Nanobody design review for a ribosomal L7Ae/L30e/S12e/Gadd45 family protein

The target was a ribosomal L7Ae/L30e/S12e/Gadd45 family protein from Eubacteriales.

Target sequence: MRSKINSYLGFAKKSGNLMSGINTCIFGISKGKVKLVILAEDISENSEKKIMKEIRKHGVRYVKYGRGDDLSHAVGTSGRSVFAVCDDNFMKVILDEINRESE

Starting nanobody, numbered sequentially along the chain: QVQLQESGGGLVQPGGSLRLSCAASGFKFGFLGESWVRQAPGEGREWVSSIDLNGGELYYADSVKGRFTIARDNVKNTLYLLMDSLKSDDTAVYYCAKSVYFAVNSLDAHYWGQGTQVTVSS

Folding the sequences together gives this model.
């Protein structure tokens, strides 16, 4: 079954409302652009510690969801474990759909 | 169907202790942010304590730091709030809350329990 979340991520990327990659997301967090951080469930311990430092410092919302390669594919990249949504409307629909999947 | 059920509230004297429990059922998968939130009579909700998504960090409101301890038992799928040195200002309905996301001191959540009453009076 194709995930609605992957489609939302694709649309967010095409509209300039998504960042991918840990260093890019850290920069976006520091600039106040990020509404939601998505961490792949299979993120490495070192990468997780690095991004969590910035998340805690700035109080940004985050989820752990999906596999890094699935998420990377959905947004047209590879090898990424950290993604950042920069738009309230995309954040809302993504969180609603993740919640529906967890039920 | 996801359900959260609080228990352990009651009437205690100042300086007393209580342990609140929140039993969870009906979850499929996911990393959940877990929180305790309280609401005193005639007031808005107040964030009390949280555990982040992977259980590595514990957060407390300044008003309860050093007196309350949040804990999770993954085997029993139960969230706890251990409350020591209770004061009259701690009188409130205490709610457990869970979300698929985490944000520090957030009052928004996807799932809420019905609440358990804690009353601290001499």

Nothing was measured in the laboratory, and all structures and effects on binding are a model's predictions.

The first mutant made the substitution F29L in CDR1, where the phenylalanine had only grazed target S102. Predicted affinity fell, and the starting design remained the running best. The leucine found no lasting partner. Binder L32 gained contact with target V63, but binder K28 lost its hydrogen bonds to the backbone of target S102 and E103, so position 29 may have acted through the shape of its loop.

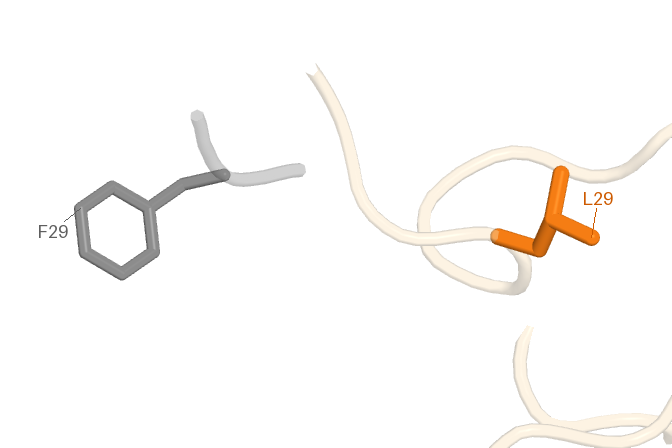
F29L, with the old binder laid onto the new pose and no target residue near enough to draw; close-ups show the old side chain in gray, the new one in orange and target residues in blue. The close-ups each come from a single predicted structure, whose polar contacts are dashed; the text follows the consensus of the predictions, so the two can differ.

F29S/D52L/V100I changed all three CDRs. F29 had brushed target S102, D52 had formed a salt bridge with target R56, and V100 had rested against target I98 and N99. This mutant was more likely to bind, by the model, and became the running best. S29 and I100 kept their predecessors' partners, while L52 lay against target Y62. Binder K28 traded its earlier hydrogen bonds for new ones to target N99 and S102. A small serine may have let CDR1 resettle, and isoleucine may have covered the target helix more fully, but no one substitution could be credited.

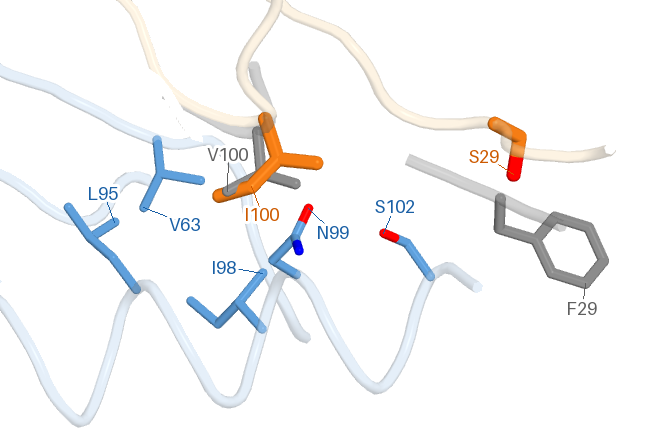
V100I and F29S, with target V63, L95, I98, N99 and S102.

D108I replaced a CDR3 aspartate that had made a salt bridge with target R61. Predicted affinity fell sharply, and the substitution was dropped. The model could no longer place the binder with confidence, plausibly because a hydrophobic side chain offered the arginine no countercharge.

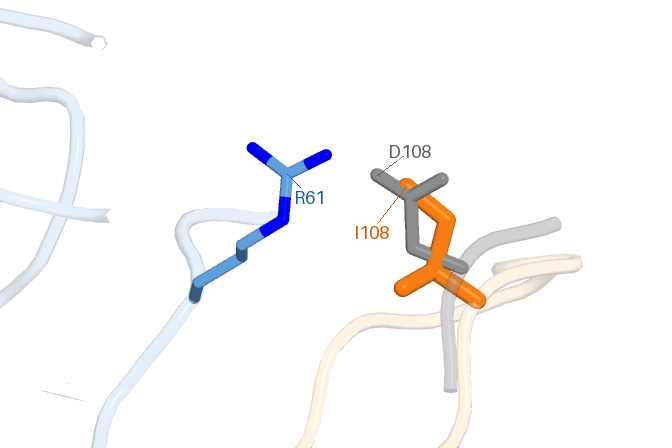
D108I, with target R61.

D108L put leucine in place of the same partner of target R61. It too was predicted to be very harmful and was discarded. Again no reliable complex emerged. Two differently branched side chains had fared alike, which pointed to the missing carboxylate more than to shape.

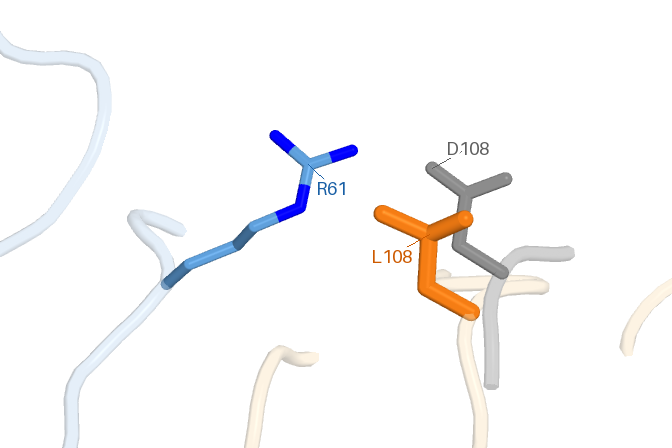
D108L, with target R61.

In E34M/L52D/N54D, the outgoing E34 of CDR1 had no regular target contact, while in CDR2 L52 had leaned on target Y62 and N54 had hydrogen-bonded to target E48. The model rated this mutant far less likely to bind, so the running best stood. D52 recovered the salt bridge with target R56, binder L53 engaged target Y62, and binder I100 reached target L95, while M34 stayed out of contact. D54, however, set a negative charge beside target E48. That repulsion was a likely cause, although it was not tested alone.

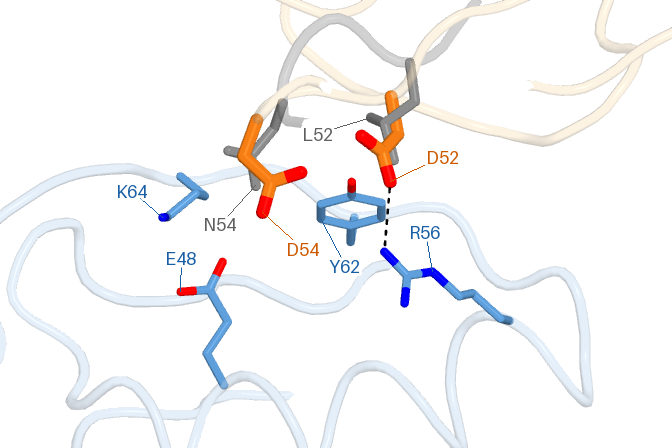
N54D and L52D, with target E48, R56, Y62 and K64.

Y59F removed the hydroxyl from a CDR2 tyrosine in marginal contact with target R56. The substitution was predicted to be harmless but brought no gain, and it was not kept. The phenylalanine made no persistent contact, suggesting that the hydroxyl had contributed little in this design.

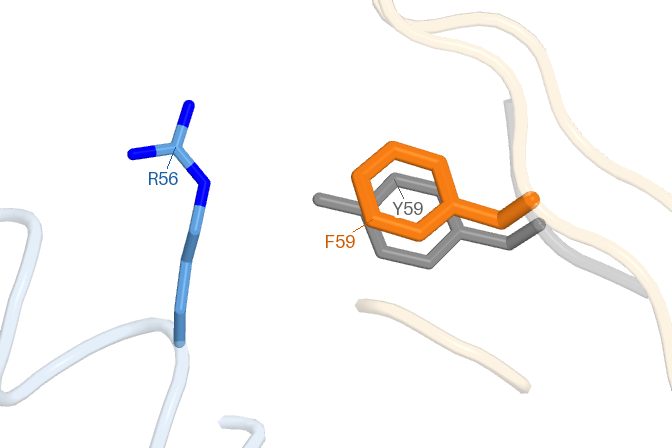
Y59F, with target R56.

L52V/E57Y/Y101I spanned CDR2 and CDR3. L52 had touched target Y62, E57 had lain against target R56 in a salt bridge, and Y101 had covered target R61 and L95. Predicted affinity dropped steeply, and none of the three was retained. With no trustworthy binding arrangement to inspect, the cause stayed open: the mutant had shortened a hydrophobic side chain, removed a charge pair and given up an aromatic ring all at once.

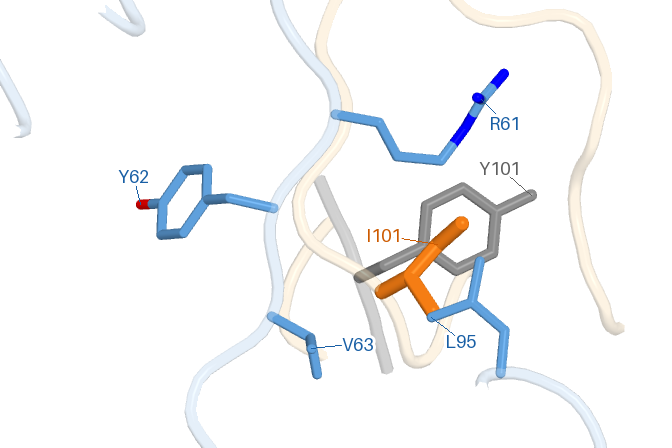
Y101I, with the mutant laid onto the earlier design's pose beside target R61, Y62, V63 and L95.

A103Q lengthened a CDR3 alanine that had sat against target R61. Predicted affinity rose, making this the new running best. The glutamine preserved that packing and added hydrogen bonds to target R61 and the backbone of target G59. Elsewhere, the backbone of binder S29 gained a hydrogen bond to target S102. The longer side chain probably helped by carrying an amide to polar groups on the target loop, with which alanine's methyl could not bond.

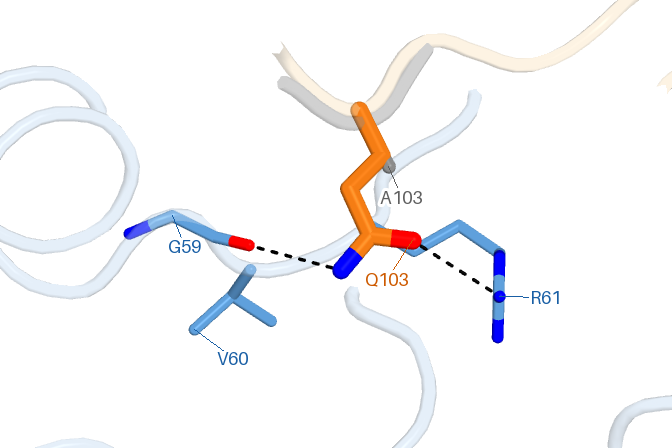
A103Q, with target G59, V60 and R61.

Next came E57D/N105G/H110D. E57 in CDR2 had paired with target R56, while in CDR3 N105 had lacked a stable partner and H110 had rested on target L95 and N99. The combination was predicted to be very harmful and was set aside. The model gave no dependable placement for it. Aspartate at 110 may have been poorly suited to the hydrophobic target L95, but a shorter acid at 57 or a loop loosened by glycine could also have been responsible.

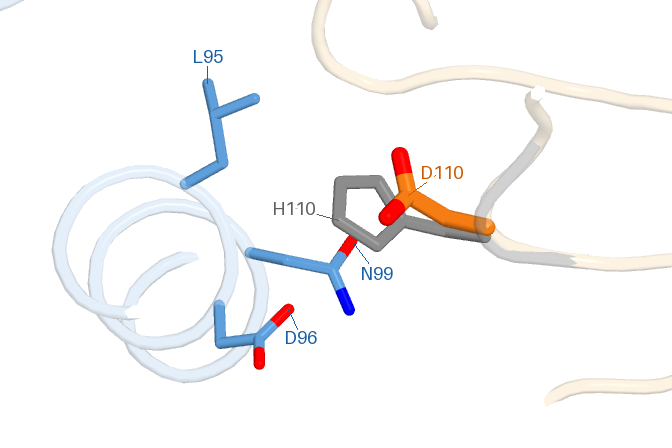
H110D, with the mutant laid onto the earlier design's pose beside target L95, D96 and N99.

Q103P exchanged the CDR3 glutamine that had hydrogen-bonded to target G59 and R61. By the model, binding became far less likely, and glutamine stayed. The binder's position on the target became uncertain. Proline could not supply the amide's bonds, but alanine had held the site without them, so proline probably also strained the backbone next to binder F102, which had paired with the backbone of target Y62.

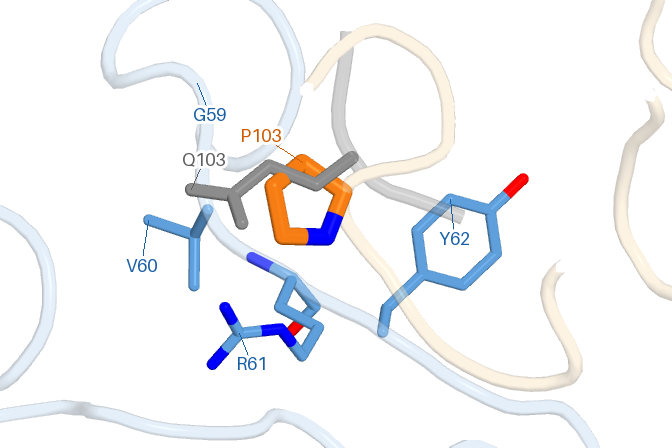
Q103P, with the mutant laid onto the earlier design's pose beside target G59, V60, R61 and Y62.

F27Y added a hydroxyl to a CDR1 ring that had just skimmed target S102. Predicted affinity was essentially unchanged, and the running best kept its phenylalanine. The tyrosine formed no consistent contact, as might be expected at the rim of an interface.

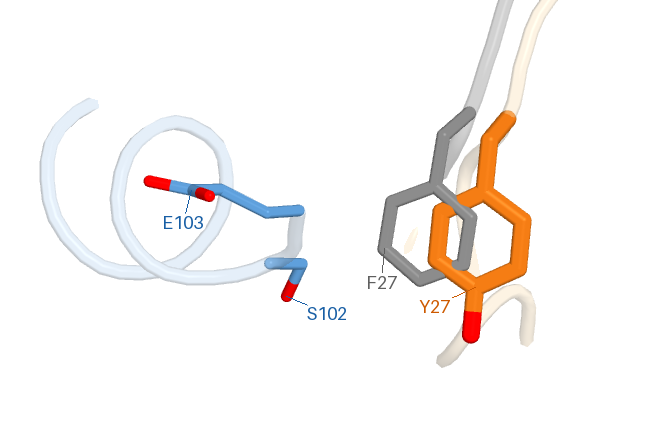
F27Y, with target S102 and E103.

S29F restored the original CDR1 residue in place of a serine whose backbone had hydrogen-bonded to target S102. A large fall in predicted affinity followed, and serine was retained. The model found no convincing way to seat the mutant. Phenylalanine had been accommodated in the starting design, so its bulk may have conflicted specifically with the loop arrangement that accompanied the later substitutions.

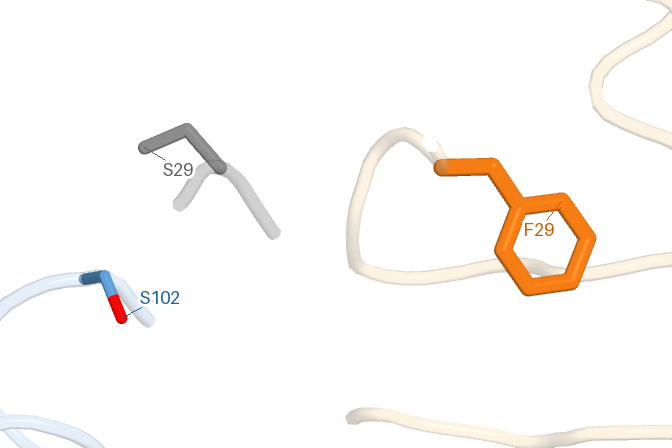
S29F, with the mutant laid onto the earlier design's pose beside target S102.

L52D, now on its own, returned aspartate to the CDR2 position where leucine had lain against target Y62. It was predicted to be helpful and entered the running best. This time D52 did not pair with target R56, but stayed against target Y62 and hydrogen-bonded to it. Binder N54 also bonded to that tyrosine, while the links from binder S29 to target S102 and from binder E57 to target R56 were lost. Polar contacts with the tyrosine apparently outweighed those losses. The result also suggested that F29S/D52L/V100I had owed its gain to something other than the leucine.

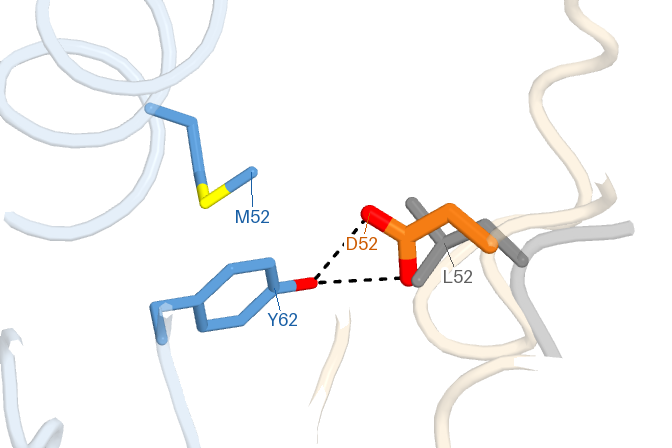
L52D, with target M52 and Y62.

H110Y enlarged the CDR3 ring that had rested on target L95 and N99. The mutant was about as likely to bind as the running best, by the model, and was not adopted. Tyrosine kept both contacts and added hydrogen bonds to the backbone of target L95 and D96 and to the side chain of target D96. The contacts did not explain why this brought no gain.

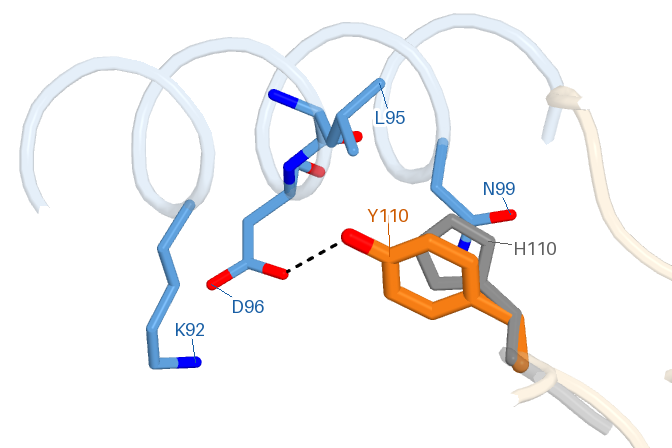
H110Y, with target K92, L95, D96 and N99.

E34M/I100V/Q103P altered one CDR1 residue and two in CDR3. E34 had no settled contact, I100 had pressed against target I98 and N99, and Q103 had bonded to target G59 and R61. Predicted affinity fell a long way, leaving the running best in place. No credible complex was obtained. Proline was the leading suspect because it had done similar damage alone, so little could be inferred about the other two substitutions.

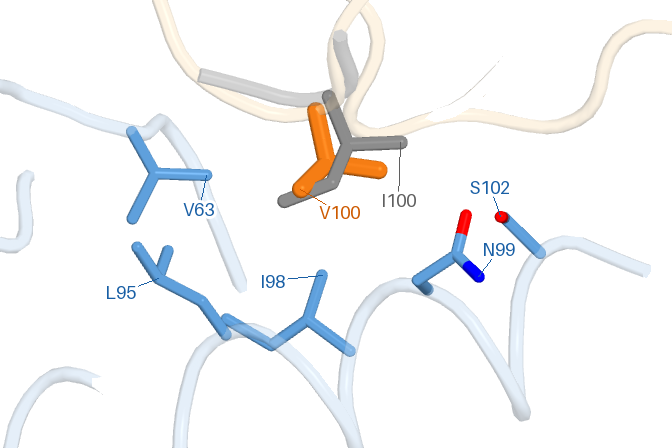
I100V, with target V63, L95, I98, N99 and S102.

F102W put a larger ring at the CDR3 position that had both packed against target Y62 and hydrogen-bonded with it backbone to backbone. The substitution was predicted to be very harmful and was rejected. Tryptophan kept both interactions, and binder E57 regained its salt bridge with target R56, so the contacts offered no clear explanation. The bulkier indole may simply have fitted less well.

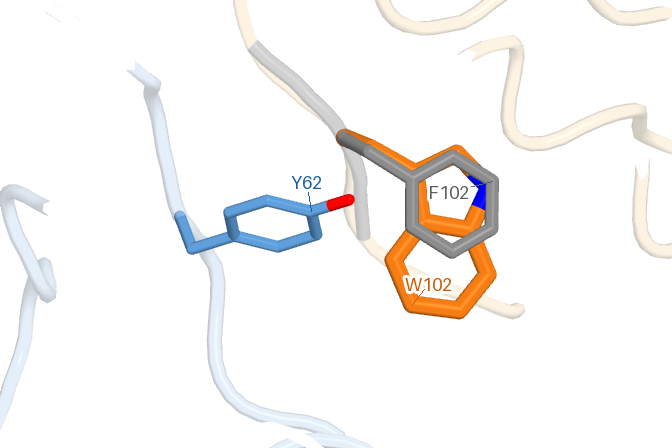
F102W, with target Y62.

The best design overall was the one reached by the single substitution L52D. Because position 52 had returned to aspartate, it differed from the start only by F29S/V100I/A103Q. The model rated it far more likely to bind than the starting nanobody and was confident of its interface.

Final sequence: QVQLQESGGGLVQPGGSLRLSCAASGFKSGFLGESWVRQAPGEGREWVSSIDLNGGELYYADSVKGRFTIARDNVKNTLYLLMDSLKSDDTAVYYCAKSIYFQVNSLDAHYWGQGTQVTVSS

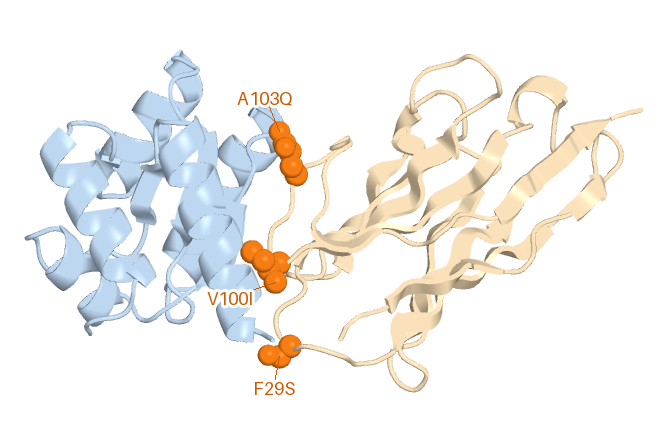
The whole final complex, with the target in pale blue, the binder in pale orange and the side chains that differ from the start as orange spheres.

The predictions favored a binder whose CDR3 engaged both the target's loop and strand from G59 to Y62 and its helix from L95 to N99. Around target R61, they favored an acid at binder position 108 and a hydrogen-bonding glutamine at 103, with phenylalanine at 102 against target Y62. Binder I100, Y101 and Y111 supplied hydrophobic and aromatic packing on the helix, although none was tested singly, and either histidine or tyrosine served at 110. In CDR2, the preferred arrangement had the short polar D52 and N54 bonded to target Y62, with N54 also reaching target E48. In CDR1, it had a small serine at 29 beside K28, which bonded to target N99.

The predictions argued against aliphatic residues at binder position 108, proline at 103, tryptophan at 102 and bulky hydrophobic residues at 29. Less certainly, because the evidence came from combined substitutions, they discouraged acids at 54 and 110 and the loss of the ring at 101. They were indifferent to the ring hydroxyl at binder positions 27 and 59, and did not require a salt bridge to target R56.